# Designing a minibinder against a Clostridium sigma factor

The target is an RNA polymerase sigma factor of the Sigma-70 family from Clostridium, possibly a single domain of it.

Target sequence: MDKEIYSLIKKRSEKGMELLINEYAPLIKAIVKKHLYNFPQYHEECINDVYLKIWNNITSFDKEKNILKNWIAAIAKYRAIDYKRKYLKTLEHINVKLEM

Starting binder sequence: SRRRLRRRIRELERELEIVDIIEPIFDIIVYVIVKIAQFIGRLILKYGSAEDRRRLRELIRGLVELFNAVEAAQDREWDRLMEELNEVEIELQR

This is the structural model for those sequences.
Amino acid sequence: MDKEIYSLIKKRSEKGMELLINEYAPLIKAIVKKHLYNFPQYHEECINDVYLKIWNNITSFDKEKNILKNWIAAIAKYRAIDYKRKYLKTLEHINVKLEM
Amino acid sequence: SRRRLRRRIRELERELEIVDIIEPIFDIIVYVIVKIAQFIGRLILKYGSAEDRRRLRELIRGLVELFNAVEAAQDREWDRLMEELNEVEIELQR
């Protein structure tokens, strides 16, 4: 199954993404919702960004170094972390105001 | 052996589950602290002395440094566990 998925996506077949979504959407959603628990407004956007990252970066997947599930999990985690960075920008904005 | 490799995979998966549970709990704590800091910041901007502003700025700077350090440590541990998981899973497929 995984071999069929990444082989199709490397060939730019949209069926490969259909198979990936069918197999891995629960994993991707769970990771994104877990890390963005306090920002449900970003869940859908982040999930879509994960799919786009997989589509655009599948050539970076090396089956000799990674398992596809683990590679997908890492993409989902780090995309969610990028969205979380707004917490710290809020603290930085407070300090800017206090310096005024 | 394959039995040893499967045992190691289960151990790594359990450790990753613990990290994956702890990390969101920390994120909730950070979220609450940010909300409190926003509220206190508004009060100090409206009613606070210059000394109150300085103390809050120092506290906020320390919090940002702490949150960044904790997140980096969590990410390093997750990456280390995931790297070993990949290595063991690939070896099992041989």

All structures and binding outcomes here come from computed predictions, not measurements.

## The target's K65–I67 loop and the helical stretch beyond

The first candidate carries I90E, in the binder's second helix, where the isoleucine rests against target loop residues K65, N66 and I67. I90E seems to diminish predicted affinity sharply, so the starting design remains the running best. The mutant cannot be placed reliably on the target, which leaves no new contacts to read. A plausible inference is that a charged carboxylate is a poor substitute for a hydrocarbon against this loop.

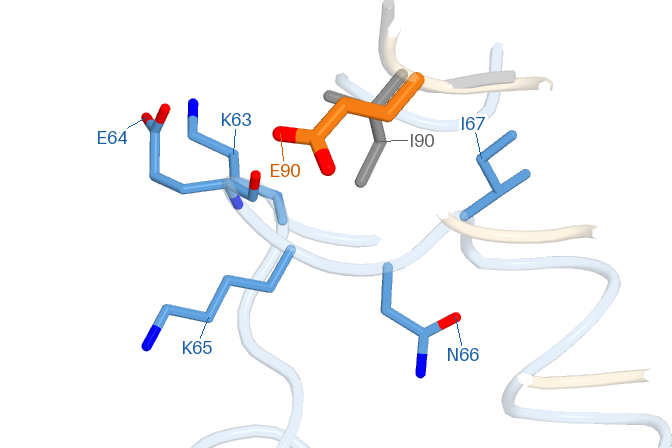
I90E beside target residues K63 to I67, with the old side chain gray, the new one orange and the target's residues blue. Each close-up shows one of several predicted models, with close polar atoms joined by dashes; the discussion ignores those that don't recur across predictions.

Next comes D27S, in the first helix, replacing an aspartate that lies against target K84 and forms a salt bridge with it. With D27S, the binder is predicted to bind as before, and the mutation is not kept. Serine hydrogen-bonds to K84, while binder D75 gains a salt bridge to target R85. A neutral polar partner may be enough for this lysine.

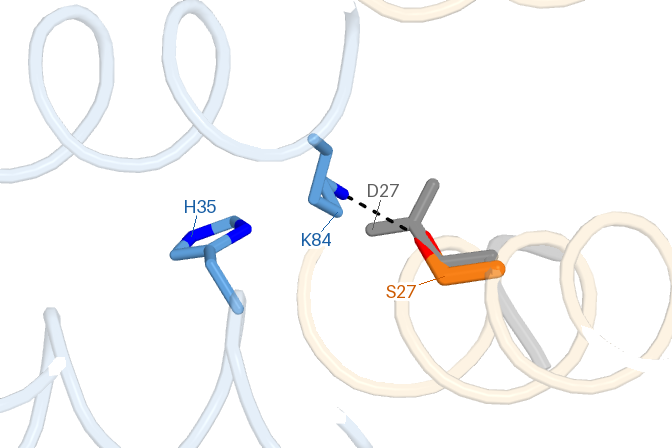
D27S with target H35 and K84.

F67E and E89T arrive together in the second helix. Binder F67 contacts target L88 and L91, and binder E89 touches target I67 and hydrogen-bonds to N70. Following these mutations, the binder is expected to bind about as tightly as the running best, which stays. The new glutamate reaches only L88, the threonine keeps only I67, and binder R57 loses its backbone hydrogen bond to target N95. The contacts do not explain why these losses cost so little.

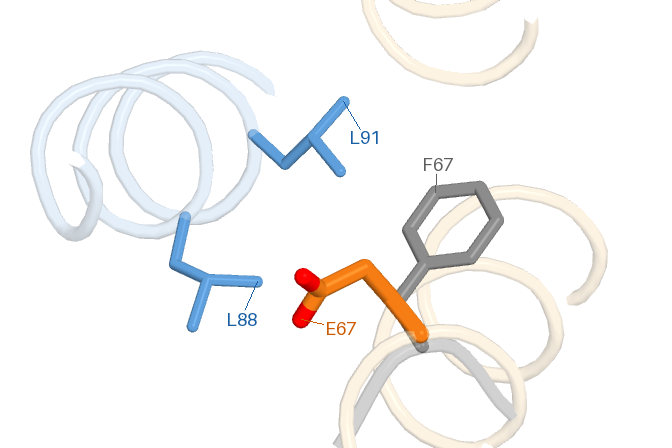
F67E with target L88 and L91.

N86D alters a second-helix asparagine that sits against target N66 and N70, hydrogen-bonding to both and to the backbone of I67. Against the target, the N86D form is computed to perform on a par with the running best, and it is set aside. Aspartate retains these hydrogen bonds, though it fits less closely against N70. Its similar size and ability to accept hydrogen bonds probably account for the tolerance.

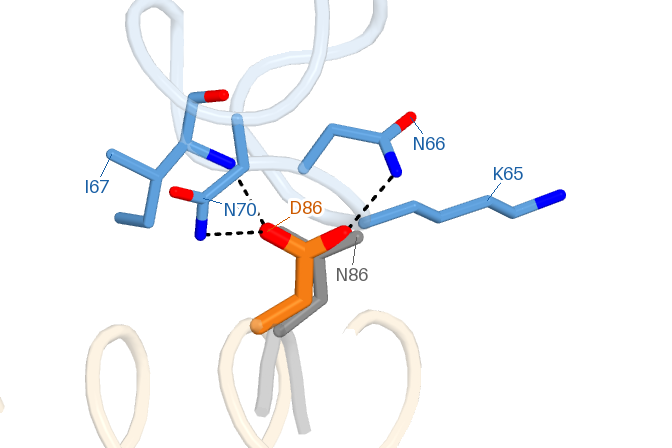
N86D with target K65, N66, I67 and N70.

## Around target K77 and Y78

The next candidate combines I28D and V30L in the first helix with D75K in the second. Binder I28 leans on target Y37, V30 has no steady partner, and D75 touches target Y78 and forms a salt bridge with K77. The trio seems to leave predicted affinity intact and is not adopted.

Binder D28 now hydrogen-bonds to target N38, L30 grazes target Y87, and K75 keeps only the Y78 contact. Binder D20 and E71 gain salt bridges to target K77 and R85, respectively, while binder P24 and F67 part from target K34 and L91. Gains and losses may cancel.

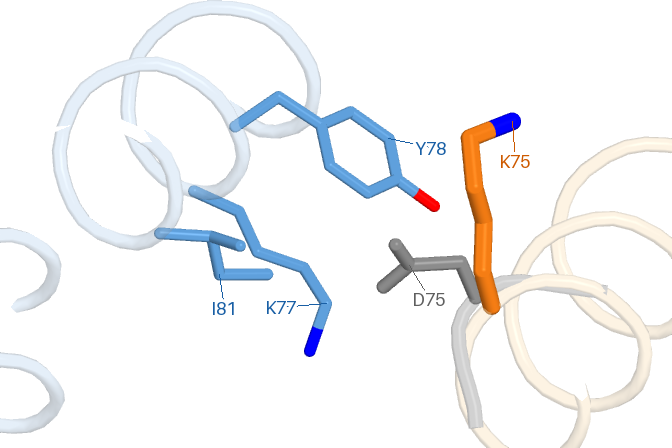
D75K with target K77, Y78 and I81.

D75T changes that same aspartate, the partner of target K77 and Y78, on its own. With D75T, the binder is predicted to bind more readily, and it becomes the running best. Threonine stays against Y78 without the K77 salt bridge, and binder E71 pairs with target R85. Binder V34 and Q38 lose target T90, and binder W78 loses Y78.

A small neutral side chain may suit this spot beside an aromatic ring better than a charged one. The E71 salt bridge could contribute, but it also appears in the previous candidate without a net gain.

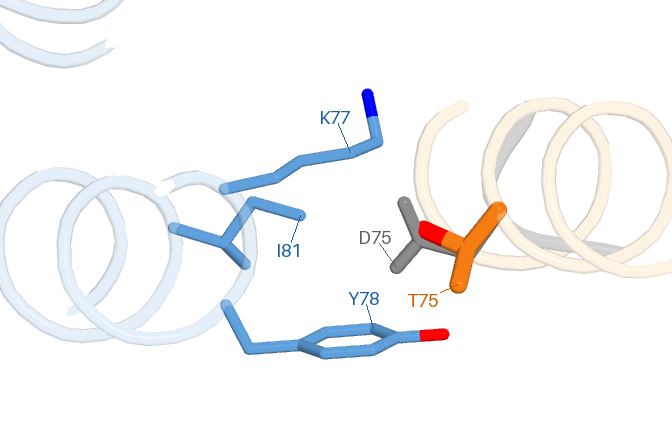
D75T with target K77, Y78 and I81.

## Along both binder helices

K35M, I60T and I90W are tried together. In the first helix, K35 only brushes target Y87. In the second, I60 nestles among target L91, I94 and N95, and I90 lies on the target's K65–I67 loop. Following these mutations, the binder is expected to bind less tightly, and all are dropped.

Methionine still only brushes Y87, threonine trades the nonpolar contacts for a hydrogen bond to N95, and tryptophan meets target E64 instead. Polar contacts appear elsewhere, including binder E89 with target K69, but others vanish, including binder Y31 with target N38. Losing the fit of either isoleucine could explain the decline, although no mutation is isolated.

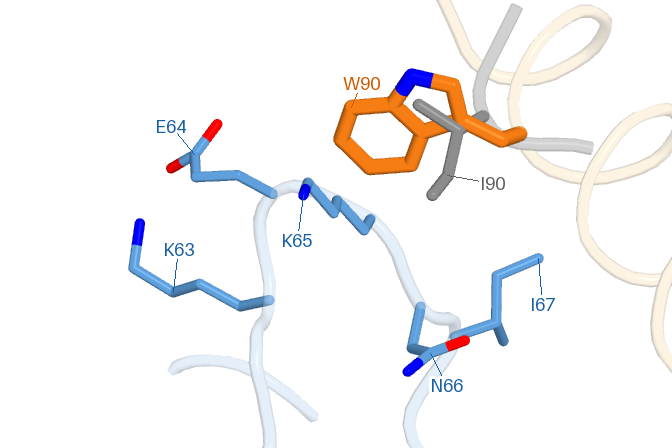
I90W with target residues K63 to I67.

Another candidate pairs E23D with L85R. Binder E23, in the first helix, touches target H35 and forms a salt bridge with K77, while L85, in the second, skims target N70. Against the target, this form is modelled to perform worse than the running best and is discarded.

The shorter aspartate hydrogen-bonds to H35 and switches its salt bridge to target K84, and the arginine lands near the positive charge of target K69. Binder D20 and E71 gain salt bridges, but P24 loses target K34, and Y31 loses target N38 and F39. Charge repulsion, a loosened first helix or both may be responsible.

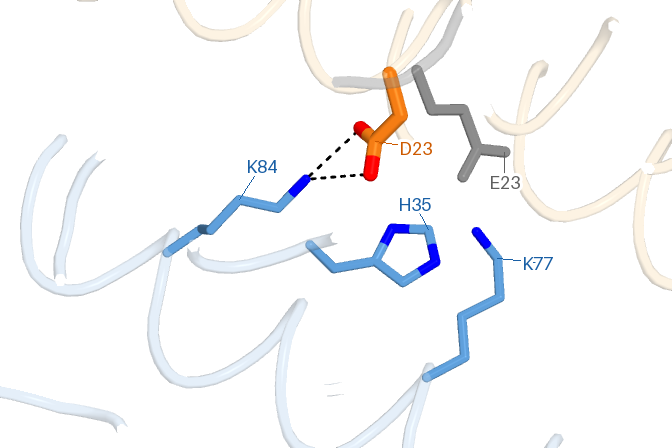
E23D with target H35, K77 and K84.

I44S replaces a first-helix isoleucine that scarcely reaches target L98. The mutation seems to leave computed affinity unchanged, so isoleucine stays. Serine is just as marginal to L98, which probably explains the tolerance. Elsewhere, binder I28 regains target Y37, and binder V34 and Q38 regain target T90, without evident benefit.

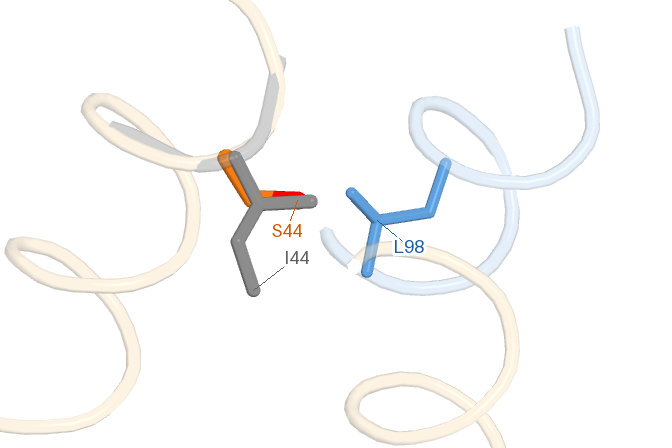
I44S with target L98.

R57K and D79G both fall in the second helix. Binder R57 lies along target N95, L98 and E99, with backbone hydrogen bonds involving N95 and L98, and binder D79 hydrogen-bonds to target Y78. Carrying both mutations, the binder is predicted to bind as before, and neither is retained.

Lysine preserves the arginine's contacts except the hydrogen bond to L98, suggesting that a long positive side chain does most of the job. Glycine hardly meets Y78, but binder W78 returns to that ring and T75 reaches target I81, perhaps compensating.

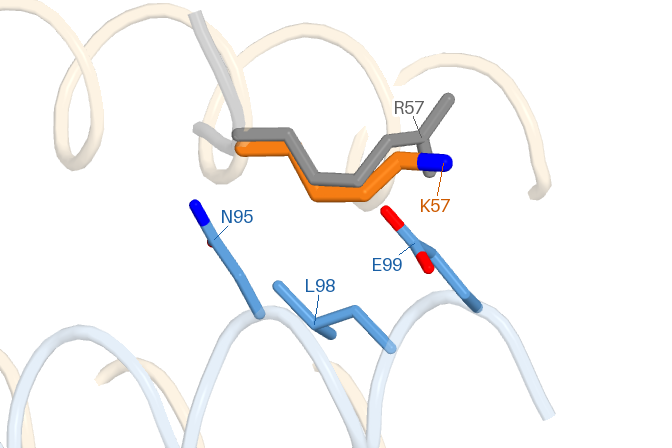
R57K with target N95, L98 and E99.

T75N comes with E89Q. Binder T75 rests on target Y78, while E89 contacts target I67 and hydrogen-bonds to N70. Following this pair, the binder is expected to bind more tightly, and both mutations enter the running best.

The two amides keep their predecessors' contacts. Binder I28, V34 and Q38 recover the same contacts as with I44S, where they bring no gain, so the contacts do not readily explain the improvement. Neutral amides may suit these sites, but neither mutation can take the credit alone.

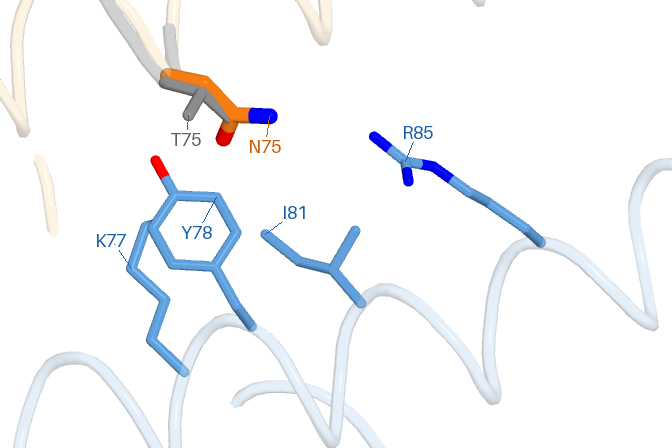
T75N with target K77, Y78, I81 and R85.

## Target N38 and the stretch from K84 to I94

I28Q, K35E and Q38K all alter the first helix. Binder I28 contacts target Y37, K35 has no stable contact, and Q38 lies against target T90 and I94. Against the target, this form is predicted to outperform the running best, and it takes over.

Binder Q28 hydrogen-bonds to target N38, E35 hydrogen-bonds to target Y87, and K38 keeps only I94. Binder E23 and V34 lose their contacts with target H35 and T90, respectively. Giving the target's amide and tyrosine polar partners may outweigh those losses, though the gain belongs to the three mutations as a set.

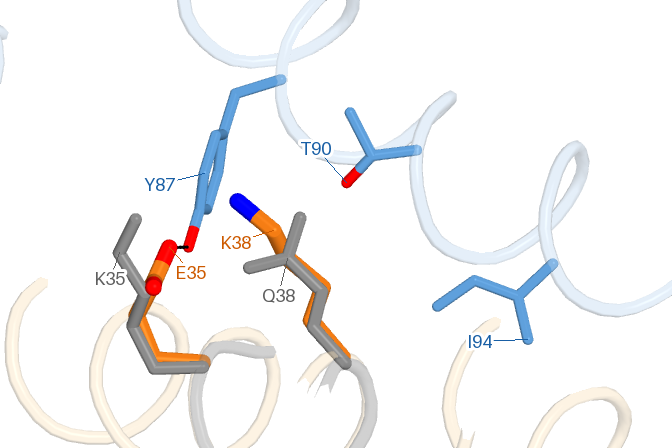
Q38K and K35E with target Y87, T90 and I94.

The next candidate carries D27T, V64A and D79S. Binder D27 forms its salt bridge with target K84, V64 in the second helix touches target L91, and D79 hydrogen-bonds to target Y78. Together the mutations seem to diminish predicted affinity, and the running best stands.

Threonine and serine hydrogen-bond to K84 and Y78, respectively, but alanine has no steady contact. Binder F67 also loses target L88, while E23 regains target H35. Since positions 27 and 79 tolerate other changes, thinner nonpolar contact around position 64 is the likeliest cause, although V64A is not tested alone.

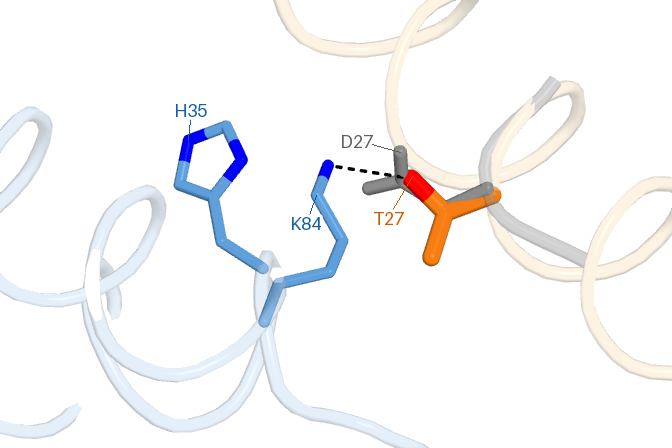
D27T with target H35 and K84.

## Polar sites at target N70, K84 and N38

L85F enlarges the binder leucine that skims target N70. With L85F, the binder is modelled to bind as readily as before, and leucine is retained. The ring does settle against N70, but a nonpolar surface probably gains little from meeting a polar amide.

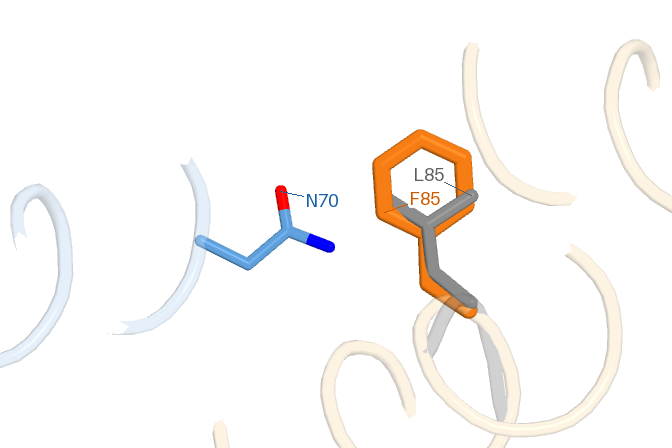
L85F with target N70.

Q89G removes the binder side chain that touches target I67 and hydrogen-bonds to N70. Following Q89G, the binder is expected to bind about as tightly as the running best, which keeps its glutamine. Glycine makes only a glancing contact with I67, and binder I90 loses that residue too. These contacts appear dispensable here, for reasons the structure does not reveal.

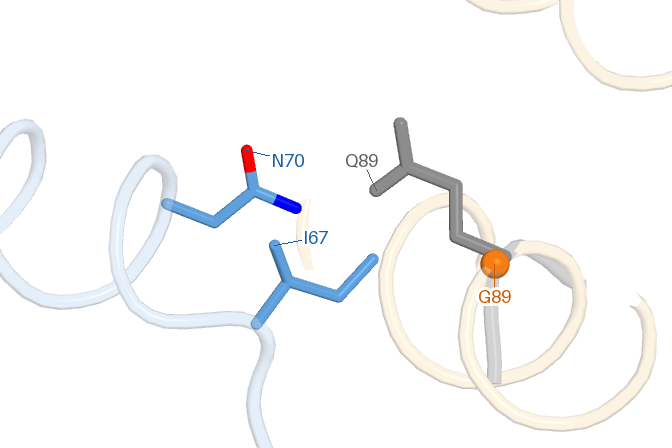
Q89G with target I67 and N70.

D27N is paired with R61Q. Binder D27 is the salt-bridge partner of target K84, and R61, in the second helix, just grazes target N95. Against the target, this form is computed to match the running best and is not carried forward. Asparagine hydrogen-bonds to K84, and glutamine remains peripheral to N95. As with serine, a hydrogen bond from position 27 appears to stand in for the charge pair.

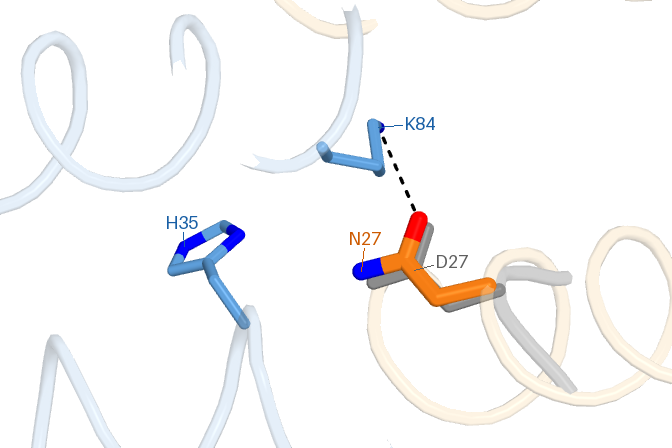
D27N with target H35 and K84.

Q28E puts a charge on the binder residue that hydrogen-bonds to target N38. Q28E seems to leave predicted affinity intact, and glutamine stays. Glutamate also bonds to N38, probably because both side chains offer an accepting oxygen at a similar reach.

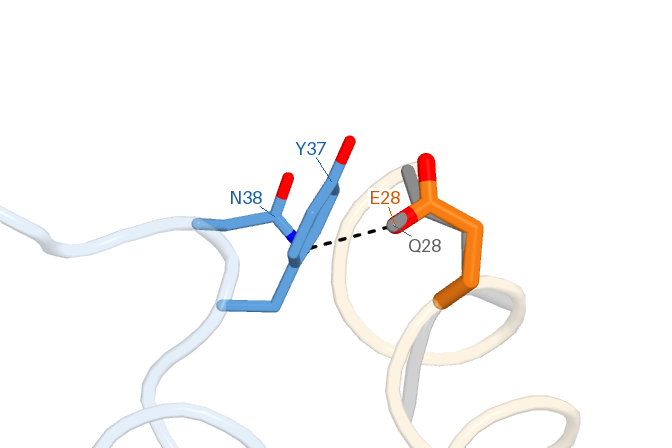
Q28E with target Y37 and N38.

L85A shortens the binder leucine that lightly touches target N70. With L85A, the binder is predicted to bind as before, and the running best is unchanged. Alanine likewise makes little contact. Since alanine, leucine and phenylalanine fare alike, size appears to matter little among nonpolar residues here.

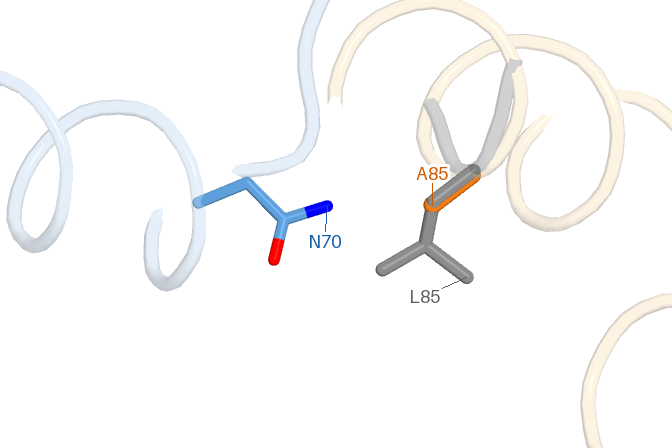
L85A with target N70.

## The whole interface

The overall best design carries I28Q, K35E, Q38K, D75N (by way of threonine) and E89Q. Its interface is modelled with confidence, and it is predicted to bind far better than the starting design.

Final binder sequence: SRRRLRRRIRELERELEIVDIIEPIFDQIVYVIVEIAKFIGRLILKYGSAEDRRRLRELIRGLVELFNAVEAAQNREWDRLMEELNEVQIELQR

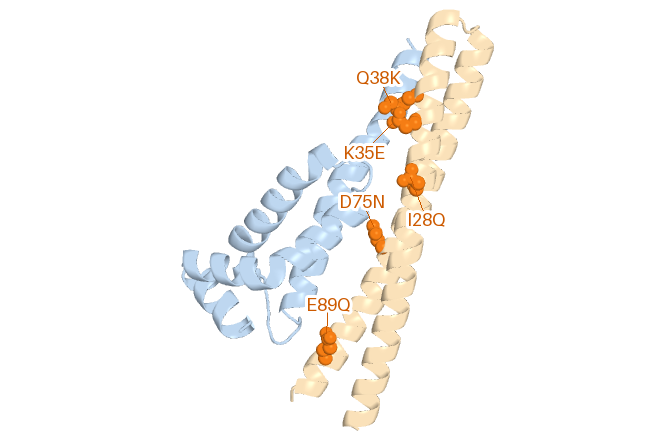
The final complex, with the target pale blue, the binder pale orange and the side chains that differ from the start as orange spheres.

The predictions favor keeping nonpolar side chains along the target's L88, L91, I94 and L98, supplied by binder V34, L45, L56, I60, V64 and F67. Candidates that shrink position 60 or 64 fare worse, though both carry other mutations, while one containing F67E holds level. Binder Y31 and W78 provide aromatic contacts but are never varied. Isoleucine at binder position 90, against the target's K65–I67 loop, is the clearest preference.

At the binder's polar sites, the predictions favor a small neutral residue at 75, beside target Y78, and the combination of Q28, E35 and K38 facing target N38, Y87 and I94. Positions 27 and 86 accept neutral or acidic hydrogen-bonding groups, and 57 accepts arginine or lysine. Positions 44, 79 and 89 are permissive, as is 85 among the nonpolar residues tried.

Above all, the predictions argue against glutamate at binder position 90. With less certainty, because the mutations come in groups, they also disfavor tryptophan there, smaller side chains facing target L91, a shortened acid at binder position 23, and a positive charge at 85 near target K69.